Q: What is the target, and where does the binder sit?

A: It is the catalytic subunit of a bacterial molybdopterin synthase. A 63-residue minibinder is modelled on a site formed by helices, strands and loops, where hydrophobic side chains lie beside positively charged ones.

Q: Here is the target sequence: MRPYHQNETGDVYQIVQDAIQLDKLARQVSQPEDGAIVTFAGIVRNNTQGRRTLYLEYEGYETMALRKMSEIGATIKQKWAVNQVGIVHRLGRLEIGETSVGIVITSAHRRIAFEACHFAIDTLKKIVPIWKKEFFEDGEVWIEGDFTQLPTS

And here is the starting binder: MEERFEDFTLLYGGRPAIIGPDGRRINISNLLPEIAKEVLREAFPNAPPASRERAYEIIDRVL

Structure prediction before any mutation:
Amino acid sequence: MRPYHQNETGDVYQIVQDAIQLDKLARQVSQPEDGAIVTFAGIVRNNTQGRRTLYLEYEGYETMALRKMSEIGATIKQKWAVNQVGIVHRLGRLEIGETSVGIVITSAHRRIAFEACHFAIDTLKKIVPIWKKEFFEDGEVWIEGDFTQLPTS
Amino acid sequence: MEERFEDFTLLYGGRPAIIGPDGRRINISNLLPEIAKEVLREAFPNAPPASRERAYEIIDRVL
Repeated sequence: MRPYHQNETGDVYQIVQDAIQLDKLARQVSQPEDGAIVTFAGIVRNNTQGRRTLYLEYEGYETMALRKMSEIGATIKQKWAVNQVGIVHRLGRLEIGETSVGIVITSAHRRIAFEACHFAIDTLKKIVPIWKKEFFEDGEVWIEGDFTQLPTS
Repeated sequence: MEERFEDFTLLYGGRPAIIGPDGRRINISNLLPEIAKEVLREAFPNAPPASRERAYEIIDRVL
């Protein structure tokens, strides 16, 4: 069972509405010559700045987001001798503990996989047009980038 | 704060965003300036050059 679509170089770049299966992504992109797999999971926390979070909703400019995710992977392969890259971002409603973004880097040796993974998530947050709405238990809603923020009395 | 253009509105007094004529919001607050400009070009390809250049100046200032 292969839940993700590998492109011509064996890499995965996808936006999904369903739960991210990060372990399956890692197994799917791994190759026999790999000696290291590094993964990152962005997960939904139960609080932000002392307020209890009910859930998040992720939205995005999907066409550009997908293209930017693949550009991150291409840049990684130019900078490091890694083997495979997987980047999957979930949109829609996410509950506490669910994974919003999964990143997999595979390589012969660990150092470059760690370096590439760190670069991937840092760059993703700067160039991929995906944002969140945060819904709190006390009824407040904060929308990233919206000046009509909703913490009230 | 905001600046209105014929084809879009640019919000910049808080968390920056681009608002289309149908009210659709594209958040740019965490993006690099060049990426925010790319969003503007791709989402509003028919915007007049003068409007685009003015929006770029604002983006460079606030991001």

How do they meet?

A: All structures and binding effects here come from computation, not measurement. The binder's Ile26 and Asn27, on a strand, rest against target Trp131. Its loop residues Asn30, Leu31 and Leu32 follow the target from Lys125 to Pro129, and its first helix meets target Tyr61, Met64, Arg67, Lys68 and Ile127. This binder is the first reference. Each design alters the reference and replaces it only if predicted to bind better.

Q: What happens with Leu31Phe, Glu38Asp and Val39Leu?

A: Predicted affinity is far lower, and the binder cannot be placed reliably. In the reference, Leu31 lies against target Ile127 and Pro129, Glu38 pairs with target Arg67 and Lys68, and Val39 touches target Met64. Extra bulk or a shorter acid could spoil that fit, but their effects cannot be separated.

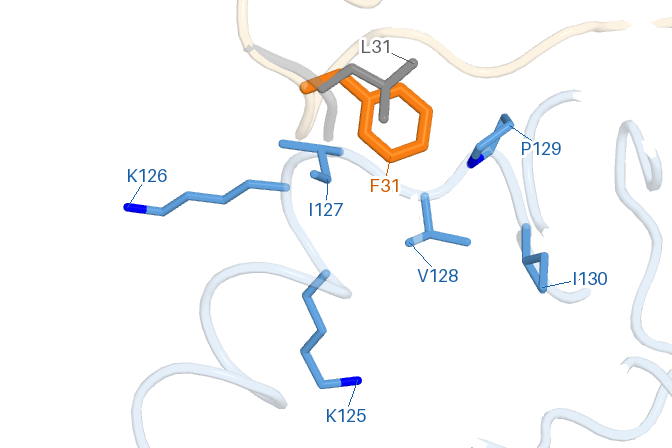
Leu31Phe near target Ile127 and Pro129, with the old side chain gray, the new one orange and target residues blue. Dashes in these pictures mark polar contacts in a single prediction; only those that persist from model to model count as bonds in the text.

Q: And Ala17Lys with Glu42Arg?

A: That design is predicted to bind much worse, with no dependable bound structure. Ala17 has no steady target contact, whereas Glu42 forms a salt bridge with target Arg67. Reversing its charge plausibly causes repulsion, though Lys17 may contribute.

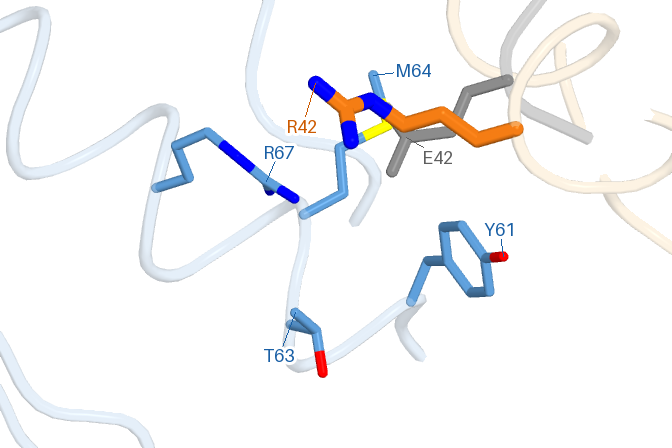
Glu42Arg near target Met64 and Arg67.

Q: What does Asn27Lys do alone?

A: The predicted effect is negative. Lysine still leans on target Trp131 but lacks asparagine's hydrogen bond to the backbone of target Glu144. That loss may matter, and a new backbone hydrogen bond linking binder Glu42 to target Tyr61 does not rescue the design.

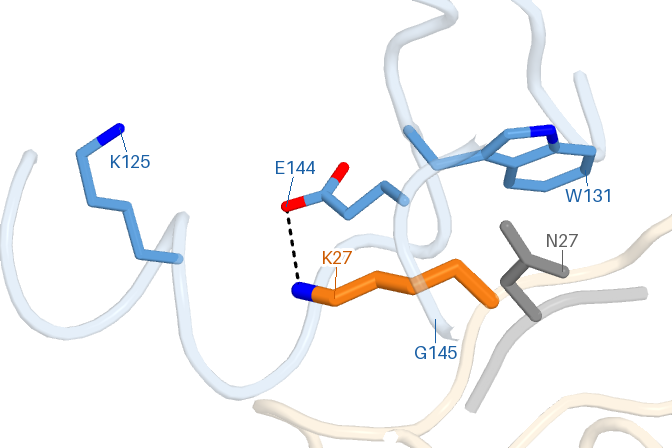
Asn27Lys beside target Trp131 and Glu144.

Q: How about Ile26Gly, next door?

A: Predicted affinity is lower. Isoleucine sits against target Trp131, which glycine hardly reaches, and binder Glu42 loses contact with target Met64. The aromatic ring probably benefits from nonpolar cover, and glycine may also loosen the strand.

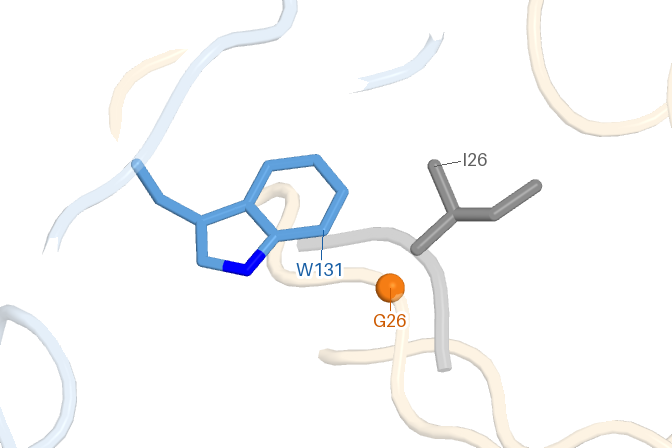
Ile26Gly beside target Trp131.

Q: What comes of Gly13Asn and Glu38Asn?

A: The pair is computed to be strongly unfavorable, leaving the binder's position uncertain. Loop residue Gly13 makes no lasting target contact. A neutral amide cannot reproduce Glu38's salt bridges with target Arg67 and Lys68, a likely cost, although replacing glycine could also strain the loop.

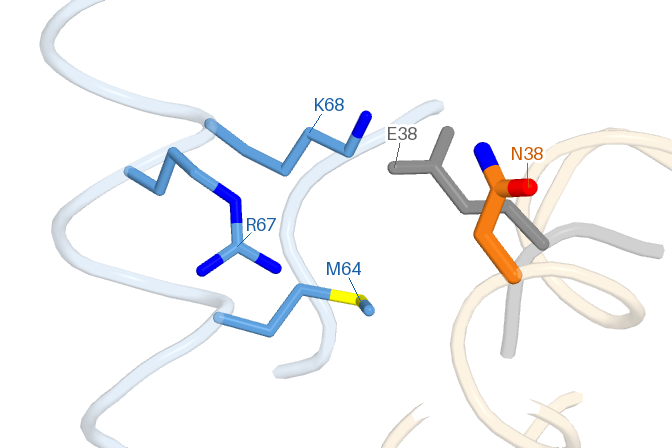
Glu38Asn with target Met64, Arg67 and Lys68.

Q: And Ile26Trp together with Leu31Lys?

A: Predicted affinity is about unchanged, so the reference stays. Position 26 moves from target Trp131 to Tyr61. Lys31 gives up leucine's contacts with target Ile127 and Pro129, lies along target Lys126, Val128 and Trp131, and hydrogen-bonds to the target backbone at Lys125, Val128 and Ile130. Gains and losses appear to balance.

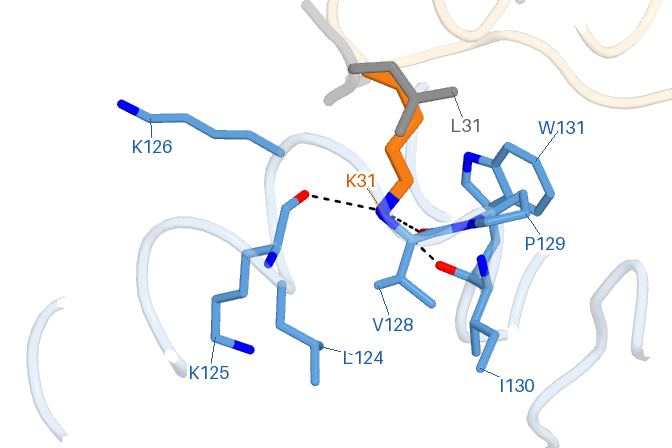
Leu31Lys among target Lys125, Val128, Ile130 and Trp131.

Q: How do Arg25Leu and Asn30Tyr fare?

A: This design is predicted to bind worse. Position 25 only grazes target Trp131 either way. Tyr30 trades asparagine's hydrogen bond to the target's Lys125 backbone for bonds at Val128 and Ile130, and touches target Pro129 and Trp131. These contacts do not explain the decline.

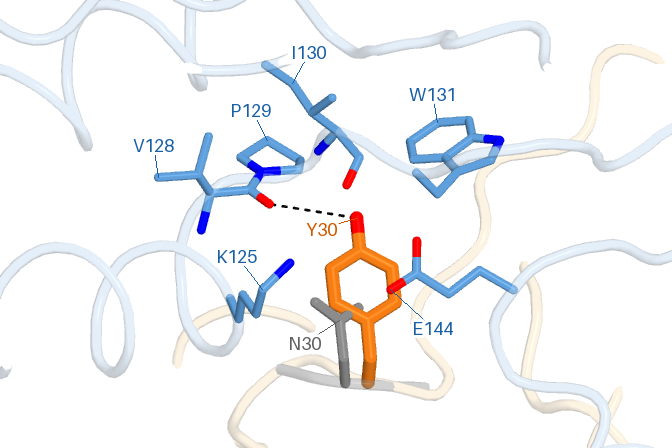
Asn30Tyr near target Val128, Pro129, Ile130 and Trp131.

Q: What about Arg15His?

A: The predicted effect is positive, and His15 enters the reference. Arginine in this binder loop only brushes target Gly145, Asp146 and Gln149, while histidine settles against Asp146. A compact ring may fit here better than a long, flexible chain. The gain comes despite binder Asn27 losing its hydrogen bond to target Glu144, so that bond seems dispensable here.

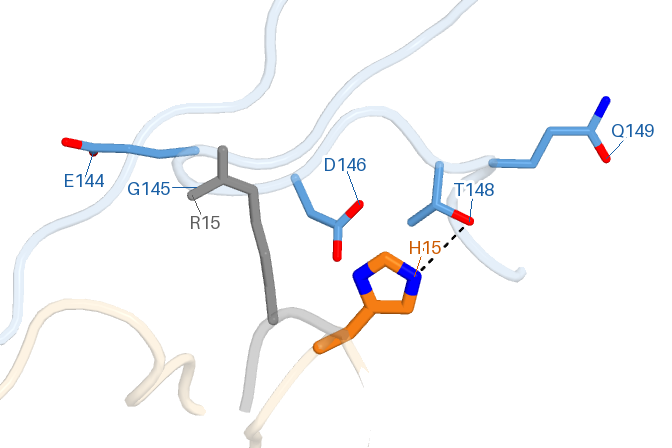
Arg15His beside target Gly145, Asp146 and Gln149.

Q: What follows from Arg25Lys, Ser29Met and Ala43Lys?

A: Much lower predicted affinity, with no trustworthy placement. In the reference, Ser29 hydrogen-bonds to the backbone of target Glu144, which methionine's side chain cannot do. Arg25 skims target Trp131 and Ile143, and Ala43 skims target Tyr61. The lost bond or added bulk could be responsible.

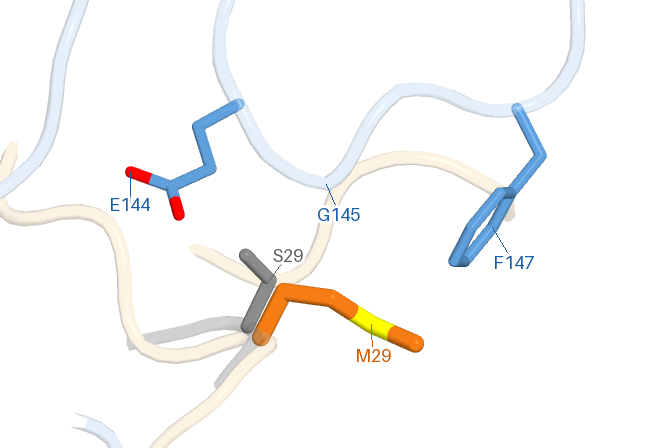
Ser29Met near target Glu144, Gly145 and Phe147.

Q: And Arg24Lys with Ile26Ala?

A: The predicted effect is strongly negative, and the bound arrangement is unresolved. Arg24 has only glancing contact with target Gly60 and Tyr61, so reduced cover of target Trp131 is a tempting explanation. Yet glycine alone at position 26 costs less, so Lys24 may matter too.

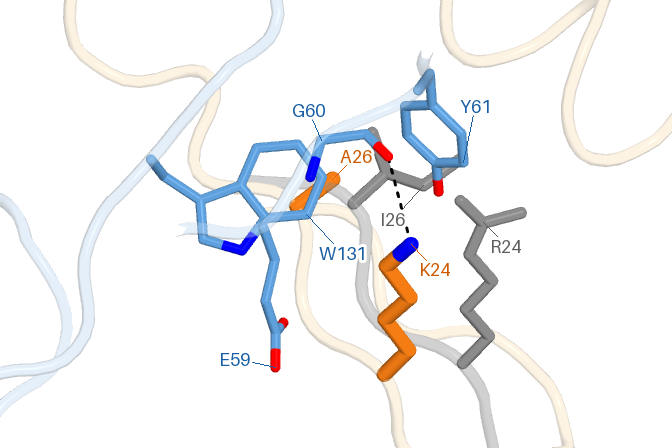
Ile26Ala and Arg24Lys with target Gly60, Tyr61 and Trp131.

Q: What does Leu32Tyr do?

A: It is computed to be roughly neutral, and leucine stays. Both residues touch target Lys126 and form a backbone-to-backbone hydrogen bond with it, which may explain the tolerance, since that bond needs no particular side chain. Tyrosine also reaches target Ile127, without evident benefit.

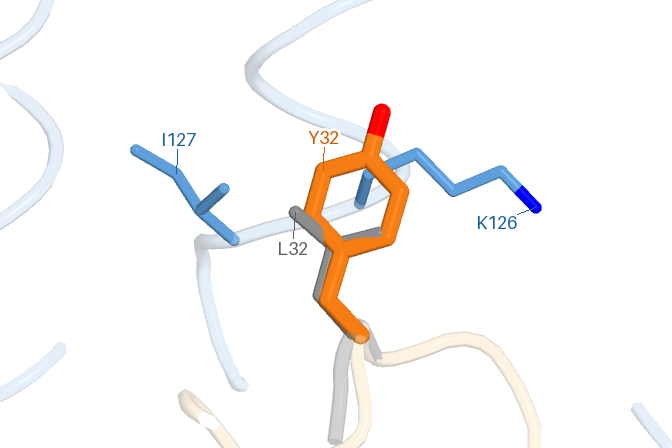
Leu32Tyr beside target Lys126 and Ile127.

Q: How about Asn27Ser, Asn30Ser and Glu38Leu?

A: Together they are computed to be unfavorable. Ser27 still touches target Trp131, but Ser30 loses the hydrogen bond that Asn30 now makes to target Glu144. Leu38 keeps contact with target Met64 while giving up the salt bridges to Arg67 and Lys68. The missing polar interactions are a plausible shared cause.

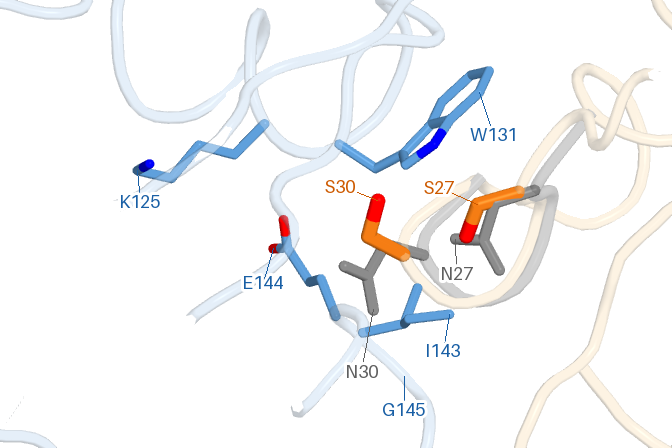
Asn30Ser and Asn27Ser near target Lys125, Trp131 and Glu144.

Q: And Leu31Thr by itself?

A: The binder is predicted to bind far worse and has no well-defined position. Threonine, short and branched near the backbone, probably cannot fill leucine's space against target Ile127 and Pro129. Since lysine is tolerated here alongside Trp26, reach and shape may matter more than polarity alone.

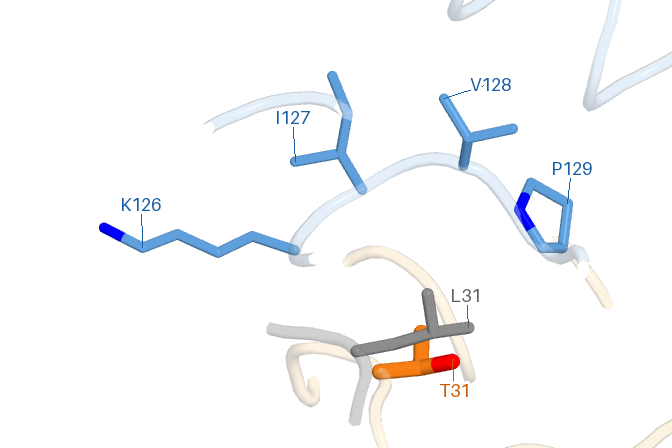
Leu31Thr beside target Ile127 and Pro129.

Q: What happens with Ile26Leu, Asn30Arg and Glu38His?

A: Predicted affinity is much lower, and the new contacts cannot be read reliably. The original residues engage target Trp131, Glu144, and Arg67 with Lys68, respectively. Removing an acid and adding arginine may suit this positively charged site poorly, but no change is isolated.

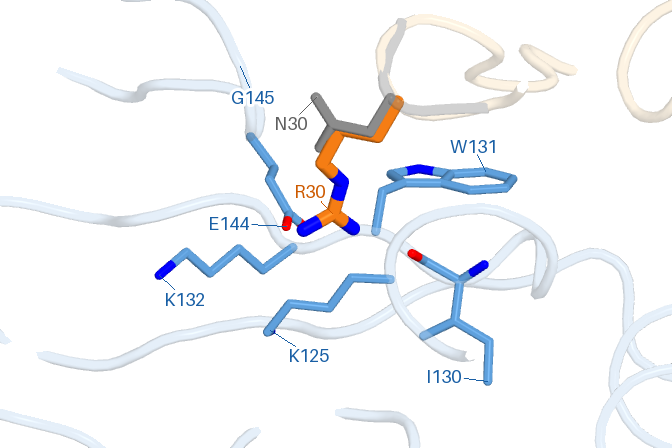
Asn30Arg, overlaid on the reference's pose, near target Lys125, Trp131 and Glu144.

Q: What about Ile35Met, in the helix?

A: Its predicted effect is negative. Either side chain meets target Ile127. Elsewhere, binder Glu42 loses contact with target Met64, while binder Asn27 and Ser29 gain contacts with target Glu144 and Gly145. That exchange gives no clear explanation, though flexible methionine may fit less snugly.

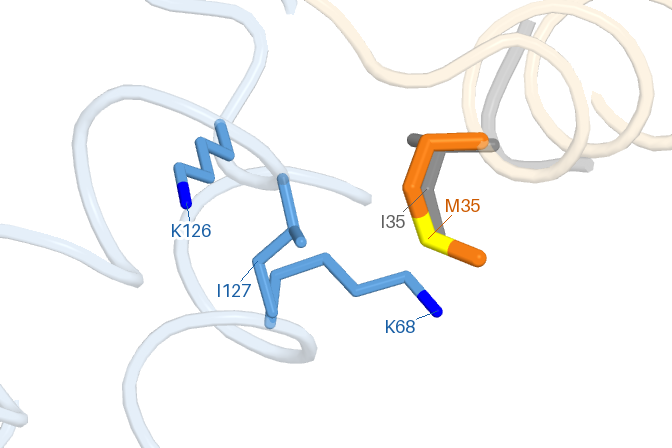
Ile35Met near target Lys68, Lys126 and Ile127.

Q: And His15Asp with Pro16Ser?

A: This design is predicted to bind better, and both changes join the reference. Asp15 extends histidine's contact with target Asp146 to Ile143 and Gly145, despite bringing like charges together. Position 16 has no steady target contact before or after, but removing proline might let the loop settle differently. Binder Ile26 also gains target Tyr61, and Asn27 regains its bond to target Glu144. Neither change can take sole credit.

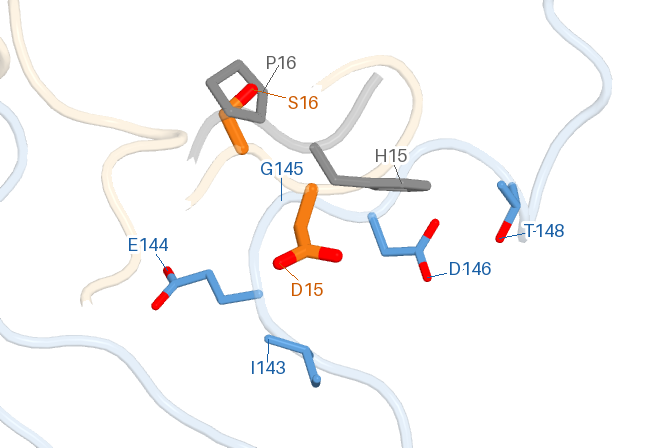
His15Asp and Pro16Ser near target Ile143, Gly145 and Asp146.

Q: How do Val39Glu and Glu42Leu fare?

A: They are computed to be highly unfavorable, and no convincing complex emerges. Both original residues lie against target Tyr61 and Met64, with Glu42 also pairing with Arg67. The changes probably push a charge into a hydrophobic patch while removing a well-partnered one.

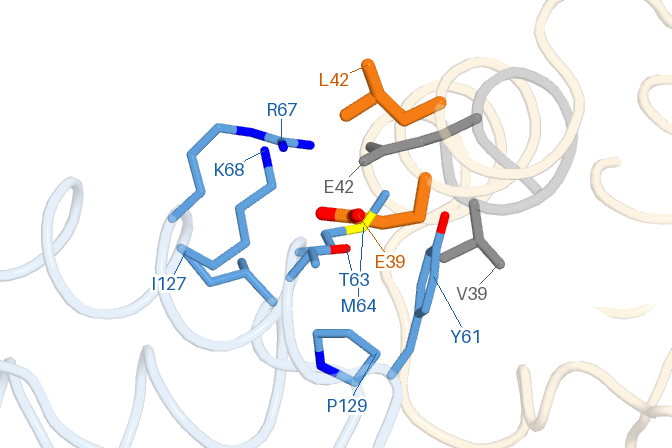
Glu42Leu and Val39Glu, overlaid on the reference's pose, with target Tyr61, Met64 and Arg67.

Q: What about Asp15His, Arg24Glu and Phe44Val?

A: Predicted affinity is higher, and all are carried forward. His15 keeps aspartate's contacts with target Ile143, Gly145 and Asp146, plausibly relieving repulsion from Asp146. Glu24 loses arginine's faint contact with target Tyr61, and position 44 has no steady target contact either way. Indirect contributions from those changes remain possible.

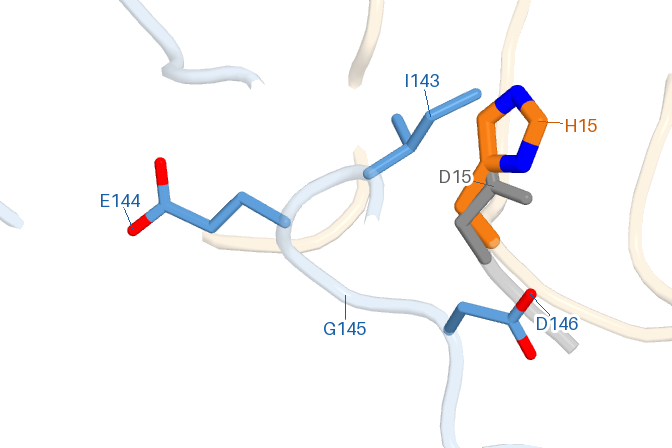
Asp15His beside target Ile143, Gly145 and Asp146.

Q: Which design is best overall?

A: That one, which differs from the start by Arg15His, Pro16Ser, Arg24Glu and Phe44Val. It is predicted to bind far better than the starting binder, with a confidently modelled interface. Its sequence is: MEERFEDFTLLYGGHSAIIGPDGERINISNLLPEIAKEVLREAVPNAPPASRERAYEIIDRVL

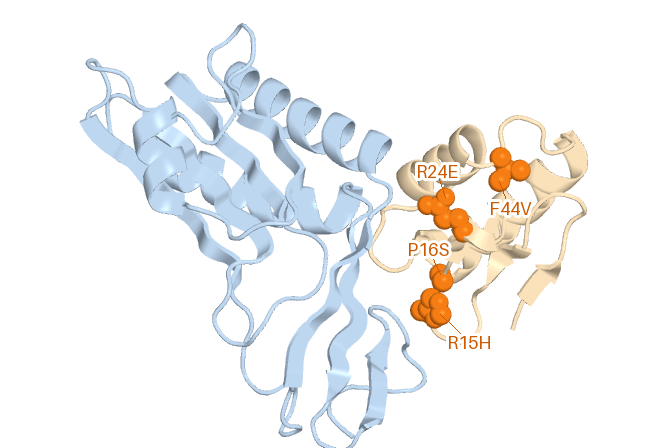
The final complex, with the target pale blue, the binder pale orange and side chains that differ from the start as orange spheres.

Q: What does this target want from a binder?

A: The predictions favor well-fitted hydrophobic side chains: binder Ile26 against target Tyr61 and Trp131, Leu31 against target Ile127 and Pro129, Ile35 against target Ile127, and Val39 against target Tyr61 and Met64. They favor glutamates at binder positions 38 and 42, facing the target's Arg67 and Lys68 patch, although that evidence comes from combined changes. Asparagines at binder positions 27 and 30 supply hydrogen bonds to target Glu144, while position 32 bonds through its backbone and accepts leucine or tyrosine. At binder position 15, a compact residue such as histidine suits the target stretch from Ile143 to Asp146.

The predictions argue against shrinking binder positions 26 or 31, placing lysine at 27 or methionine at 35, and, less certainly, removing the helix's interface acids or putting a charge at 39.